Side-chain swaps in a minibinder designed against CbiG

The starting design was a 94-residue minibinder modelled against the cobalamin biosynthesis protein CbiG from Burkholderiaceae. It sat with its fifth strand paired along the target's C-terminal segment, flanked by contacts from its other strands and its first helix. All structures and binding effects described here came from computation, not measurement.

Target sequence: MNAPAALRLAVGIGCRRGVSADAIERAVRAALGAHGFGDIAIVASIDTKRNEAGLLGFCERHRLPLHFFSADEIAHAPRTTLSRHARKHLQVDGVCEPCALLAGNAHPLIVPKTIDCDVTVAIAPARRTFASAIR

Starting binder sequence: MKKDIKVKVLPIFFVMKDNVNANFLIIVDTDEGVDEYYLYIVVSKRDGEYYAAGQLINAKADSLTEEELLKVFLRYARKLAKAFKEGEDISKIQ

Backbone model:
């Protein structure tokens, strides 16, 4: 039986300091809709969140790869369709969309920014993916 | 352009009953400098068969072609799958 050609997703997350892993999971689950965590190829956020225990715990719980982009990488993303306002405000509200697009190497967003309390989530297609059967 | 490619498995990896993932750092040393790619590989076992999926990250790196990147993926996906199948230490993949 061939594995179906599943859409791979890049998930960008913004969050306030101290947000719990459960709060992040709730926000991501809501944004995924009918997609599952198994469709996620990569999770990304801004590098100021490198030590956020809730974000790290969420990714560890679900065995999700996590990448951090610098503010400069986010601000200079050449193929993003972000508004000038979003580019100027690299805060919890302004990072999830560029992180999803950069991590997925793709546009447009599948799920534009969603907000659940202190967590923002955006979803883009994941490009530059590889797949192979291993014999 | 001359280039030298090294791949290192990063110390963050997860091994489960039917699934393993690992992060690889691809270092490309060229006459013009050093590029780095992150390659996240998941190997899954389903119905006795193994499948690999990978995601490449680096918005600025351009020292490798898609064909070269695919070759790196295939080589390390096979190494990861072999280590997973045989219960070998993932950290020793070279």

Binder residues Tyr50, Ala52, Gly54 and Leu56 formed backbone hydrogen bonds with target Ile134, Ser132, Phe130 and Arg128, respectively. Leu70 and Phe73 of the binder's helix rested against target Phe130, while the binder's sheet extended over target Ile42, Pro65 and His67. Each variant was built on the best design so far, the current lead, and compared with it.

The first swap, Gln55Asp, replaced a fifth-strand glutamine that lay against target Ile42 and hydrogen-bonded to the backbone of Ala103 and Arg127. The variant was predicted to bind far worse and could not be placed reliably on the target. Aspartate is shorter and has no side-chain amide to donate hydrogen bonds, so it probably could not maintain those links.

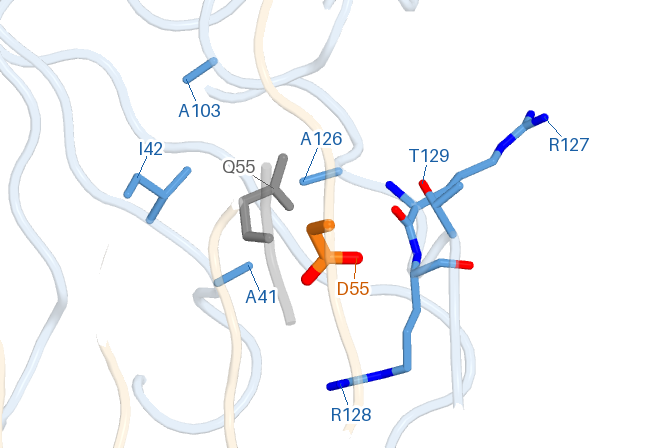
Gln55Asp, with the old side chain in gray, the new one in orange and target residues including Ile42, Ala103 and Arg127 in blue. Dashes in these pictures mark polar contacts in a single prediction; the text goes by what most predictions agree on, which may be fewer bonds.

Leu56Phe altered the next residue, whose backbone bonded to target Asn105 and Arg128 and whose side chain leaned on Arg128. It came out behind in the prediction. No dependable bound arrangement emerged, but a rigid aromatic ring may have been too bulky for the space beside the paired strands.

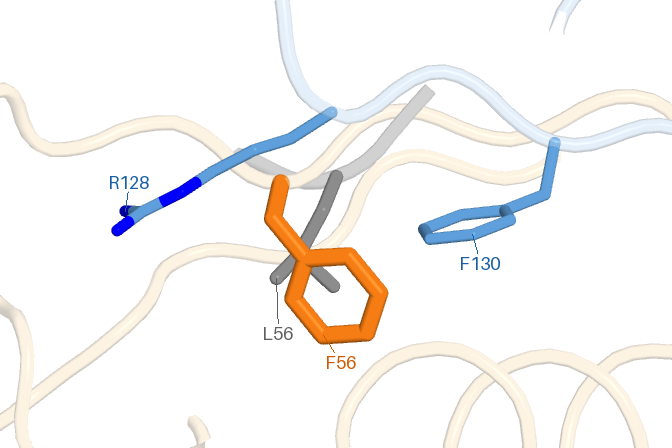
Leu56Phe beside target Arg128 and Phe130.

In the binder's helix, Glu66Asp shortened a side chain that formed a salt bridge with target Arg128. Predicted binding stayed about the same, and the swap was not kept. Aspartate preserved the bridge, and binder Leu69 gained contact with target Phe130. Either length of acidic side chain apparently could reach the flexible arginine.

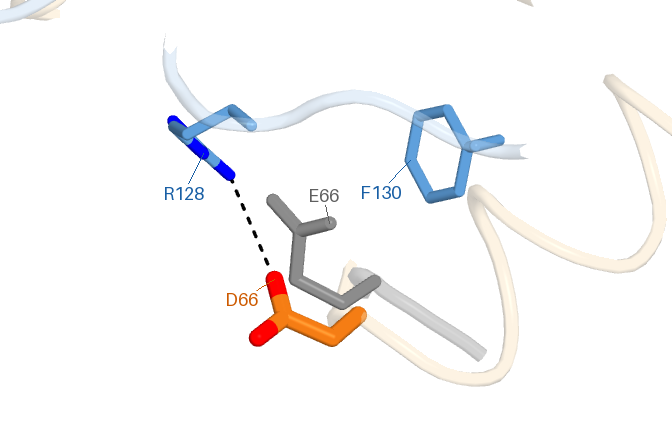
Glu66Asp with target Arg128 and Phe130.

Phe14Gln put a polar amide in place of a second-strand ring that rested against target Glu60. This variant was expected to be a weaker binder. Its position on the target was uncertain, although the loss of a broad packing surface was a plausible cause.

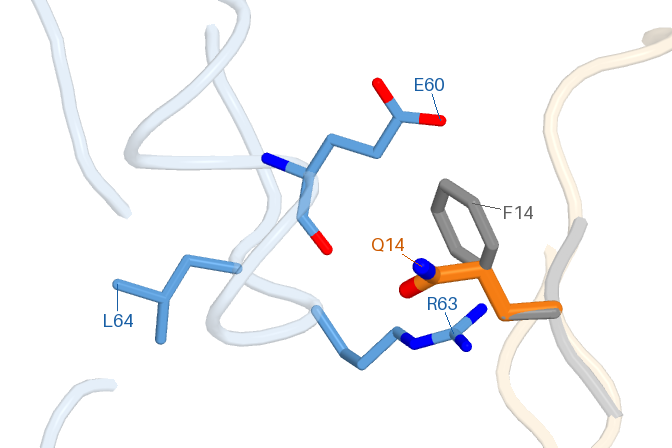
Phe14Gln, overlaid on the earlier design's pose, near target Glu60, Arg63 and Leu64.

Gly54Tyr added a large side chain where the binder's backbone paired with that of target Phe130. The swap was expected to reduce affinity, and the complex had no well-defined arrangement. Having no side chain, glycine probably allowed a close approach that tyrosine obstructed.

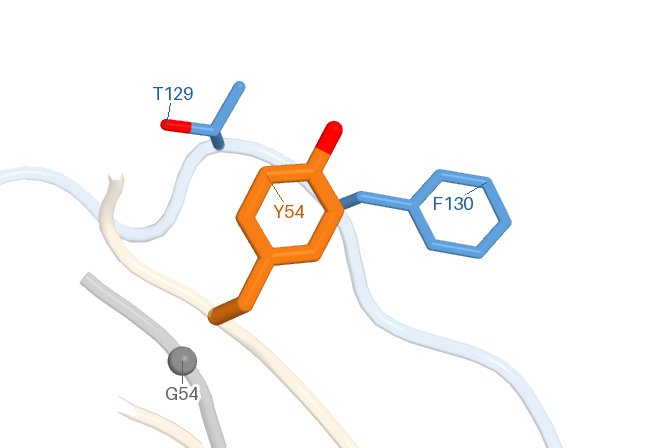
Gly54Tyr next to target Thr129 and Phe130.

Glu66Val exchanged the acidic partner of target Arg128 for a small, branched hydrophobic residue. The prediction put it about level with the starting design, which remained the current lead. Valine made no persistent target contact, suggesting that the salt bridge was dispensable in this background.

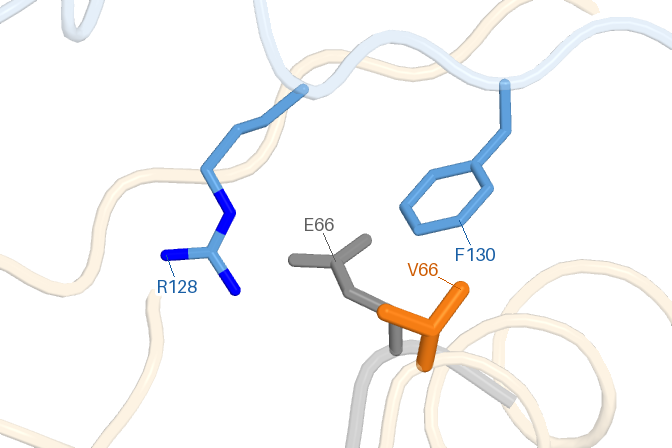
Glu66Val with target Arg128 and Phe130.

Ile57Lys changed a fifth-strand residue nestled among target Ile42, His67, Phe69 and Ala103. The variant was predicted to bind worse, with no trustworthy placement on the target. This largely nonpolar patch would probably offer a charged lysine little compensation for losing its surrounding water.

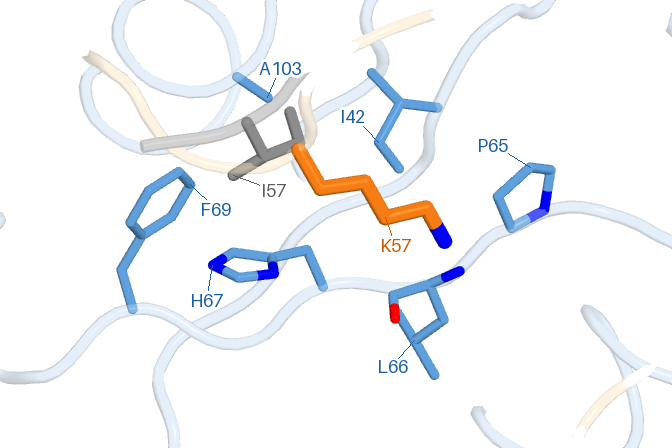
Ile57Lys, overlaid on the earlier design's pose, among target Ile42, His67, Phe69 and Ala103.

Ala53Arg lengthened a fifth-strand residue that only grazed target Phe130 and Ala131. It came out ahead in the prediction and became the current lead. The arginine lay against target Arg8, and contacts appeared between binder Met16 and target Glu60, binder Asn19 and target Arg63, and binder Tyr40 and target Leu66. Two neighbouring positive charges did not readily explain the gain, which may instead have reflected the added packing elsewhere.

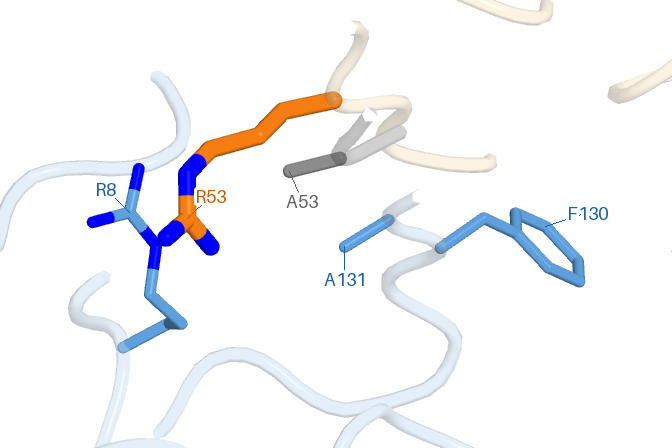
Ala53Arg with target Arg8, Phe130 and Ala131.

With Arg53 in place, Glu66Ile substituted a hydrophobic side chain for the glutamate bridging to target Arg128. This was expected to reduce affinity. Isoleucine found no lasting contact with the target. The salt bridge may have mattered more in this background than in the starting design, where valine had been tolerated.

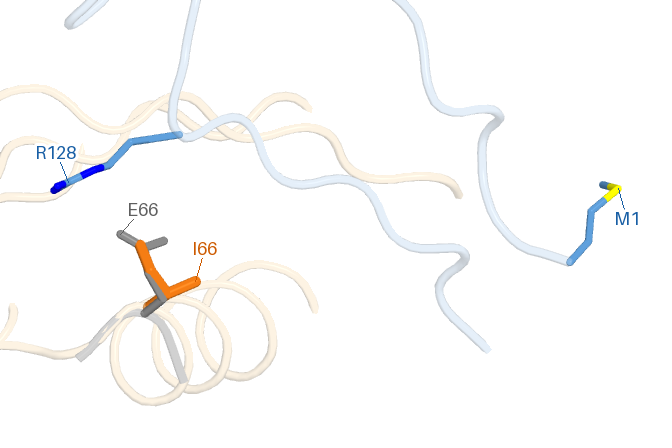
Glu66Ile with target Met1 and Arg128.

Tyr50Phe removed the hydroxyl from a residue that both packed against target Ile134 and paired with its backbone. Predicted affinity was essentially unchanged, and tyrosine was retained. Phenylalanine made the same contacts, so the hydroxyl appeared to contribute little.

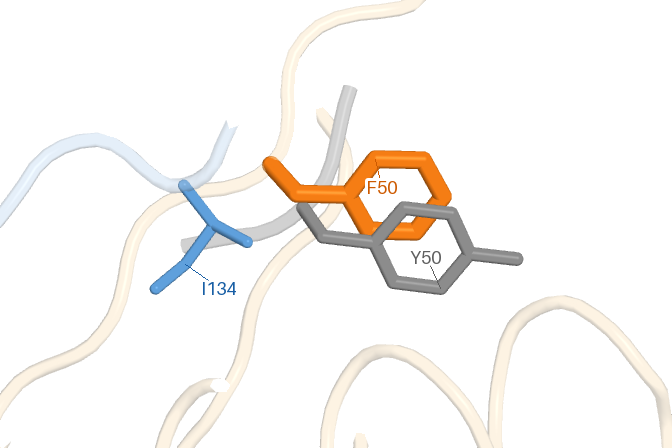
Tyr50Phe beside target Ile134.

Glu66Val was then made on the Arg53 design, again replacing the salt-bridge partner of target Arg128. The variant came out behind in the prediction. As before, valine had no stable target contact. Its agreement with isoleucine suggested that the cost of losing glutamate depended on the rest of the binder, although the contacts did not reveal why.

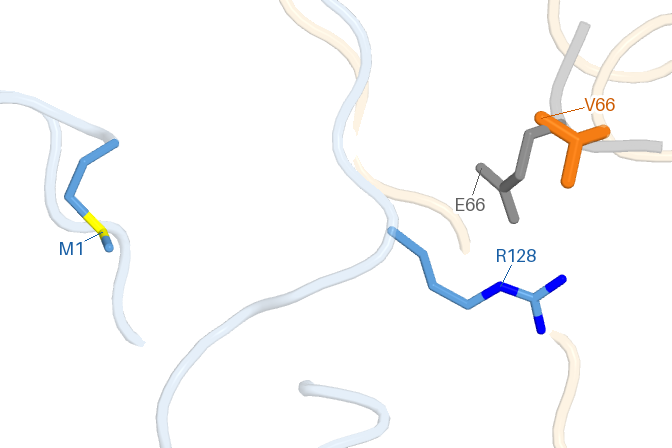
Glu66Val with target Met1 and Arg128.

Gly54Tyr was also made on this lead, at the glycine paired with the backbone of target Phe130. It was expected to be a far weaker binder, and no reliable complex was obtained. The results in both backgrounds were consistent with too little room for a ring at this point in the strand.

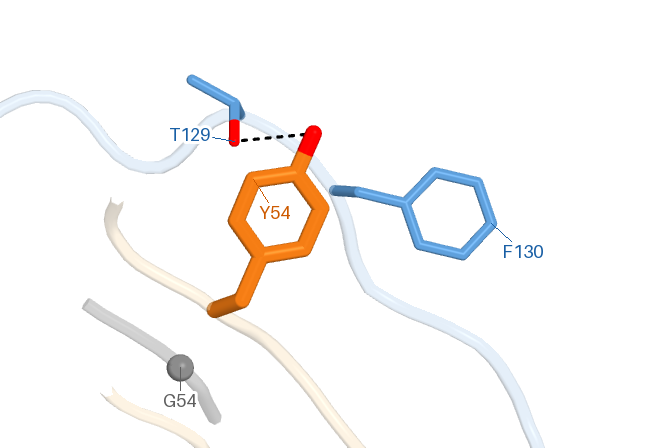
Gly54Tyr alongside target Thr129 and Phe130.

Gln55Asn shortened by one carbon the side chain that touched target Ile42 and bonded to the backbone of Ala103 and Arg127. The variant was predicted to bind worse. Asparagine packed against target Ala41 and Ile42 but made neither hydrogen bond. Binder Leu56 lost its bond to target Asn105 and binder Tyr40 its contact with target Leu66, although binder Leu69 gained one with target Phe130. Together with the aspartate result, this suggested that the site needed both an amide and the reach of glutamine.

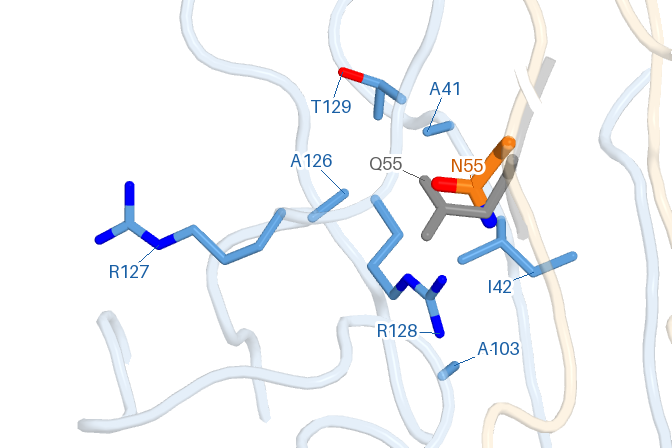
Gln55Asn among target Ala41, Ile42, Ala103 and Arg127.

Tyr40Ala removed a fourth-strand ring that contacted target Ile42, Pro65, Leu66 and His67 and hydrogen-bonded to that histidine. The swap was expected to enhance affinity greatly, making Tyr40Ala/Ala53Arg the current lead. Alanine only brushed Ile42, Pro65 and Leu66, but binder Phe14 now reached target Leu56 and Phe68, and binder Asn19 bonded to the backbone of target Glu60. Binder Arg53 no longer sat close to the like charge of target Arg8, while binder Met16 and Asn19 lost contact with target Arg63. Despite its own interactions, the tyrosine had probably propped the sheet away from a better overall fit.

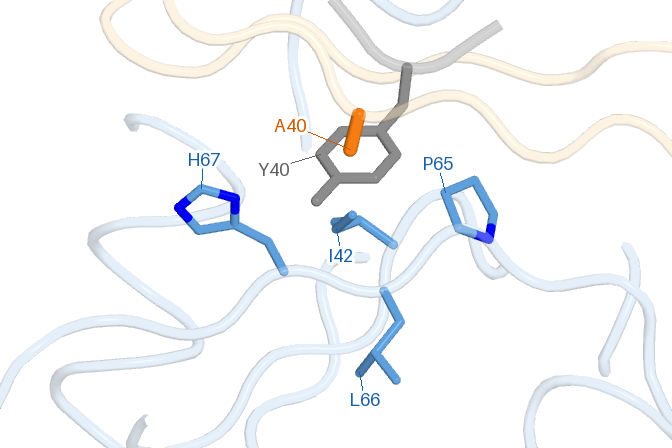
Tyr40Ala facing target Ile42, Pro65, Leu66 and His67.

Leu69Ala trimmed a helix residue that, in the current lead, lay against target Arg128 and Phe130. The variant was predicted to bind better, and the swap was carried forward with the other two. Alanine still touched Phe130. Binder Tyr38 gained packing and a hydrogen bond with target Glu73, and binder Arg46 met target Arg63, while the backbone of binder Ala61 lost a bond to target Arg128. The smaller side chain may have let the binder settle more favorably across the site.

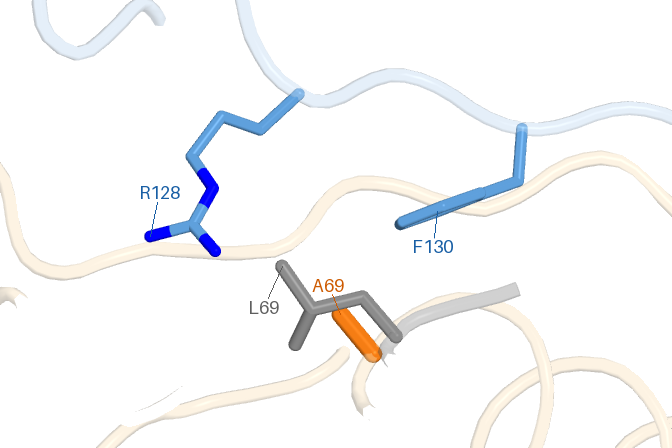
Leu69Ala beside target Arg128 and Phe130.

Gly54Asp introduced a short acidic side chain at the position whose backbone bonded to target Phe130. It came out far behind in the prediction. Residue 54 no longer held any consistent target contact. Packing was also lost between binder Tyr38 and target Glu73 and between binder Arg46 and target Arg63, as was the bond from binder Gln55 to target Ala103. Since aspartate and tyrosine were both disfavored, crowding seemed the likeliest shared cause, perhaps compounded here by burial of a charge.

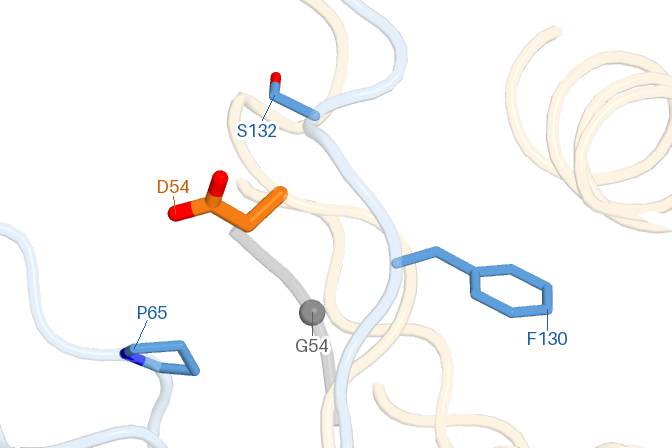
Gly54Asp with target Pro65, Phe130 and Ser132.

Lys17Met removed the charge from a binder loop residue in only glancing contact with target Glu60. Expected affinity hardly moved, and the current lead stood. Methionine was just as marginally engaged, suggesting that this position contributed little to the interface.

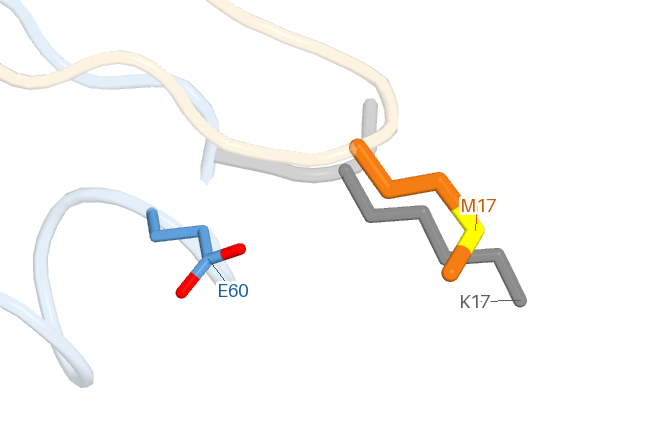
Lys17Met near target Glu60.

Arg78Lys exchanged one basic residue for another where the binder's helix met target Ile134. The two designs were predicted to bind about equally well, so arginine stayed. Lysine preserved the contact, probably because either long side chain could supply the packing surface.

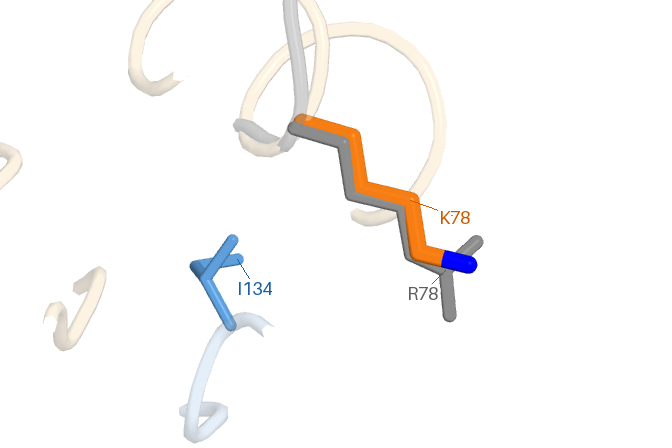
Arg78Lys beside target Ile134.

The best design overall was Tyr40Ala/Ala53Arg/Leu69Ala. Its interface was modelled with confidence, and it was expected to be a far stronger binder than the starting design.

Final binder sequence: MKKDIKVKVLPIFFVMKDNVNANFLIIVDTDEGVDEYYLAIVVSKRDGEYYARGQLINAKADSLTEEEALKVFLRYARKLAKAFKEGEDISKIQ

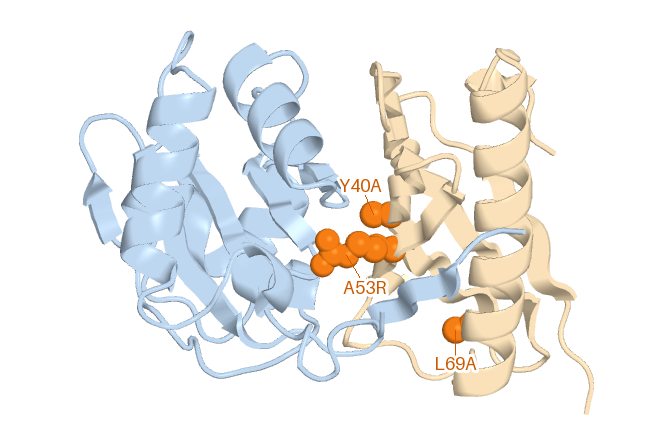
The final complex, with the target in pale blue, the binder in pale orange and the side chains changed by Tyr40Ala/Ala53Arg/Leu69Ala as orange spheres.

Taken together, the predictions favored a binder strand paired closely with the target from Arg128 to Ile134, through the backbone of binder positions 50, 52, 54 and 56. Among the residues compared, they preferred glycine at 54, leucine at 56, a full-length glutamine at 55 to reach the target backbone, and hydrophobic isoleucine at 57 against target His67, Phe69 and Ala103. Arginine was preferred to alanine at 53, and in the final model it hydrogen-bonded to the backbone of target Ile40 and Arg63.

Around that strand, the predictions favored an aromatic ring at binder position 14, which ended up against target Leu56 and Phe68, and small side chains at 40 and 69, with binder Ala69, Leu70 and Phe73 forming a nonpolar cover for target Phe130. An acidic residue was the safer choice at binder position 66, whereas 17, 50 and 78 each tolerated the swap tested. The changes to avoid, according to the predictions, were adding a side chain at 54, shortening 55, placing a ring at 56 or a charge at 57, replacing the ring at 14 with a polar group, and restoring bulk at 40 or 69, even though the larger residues there touched more of the target.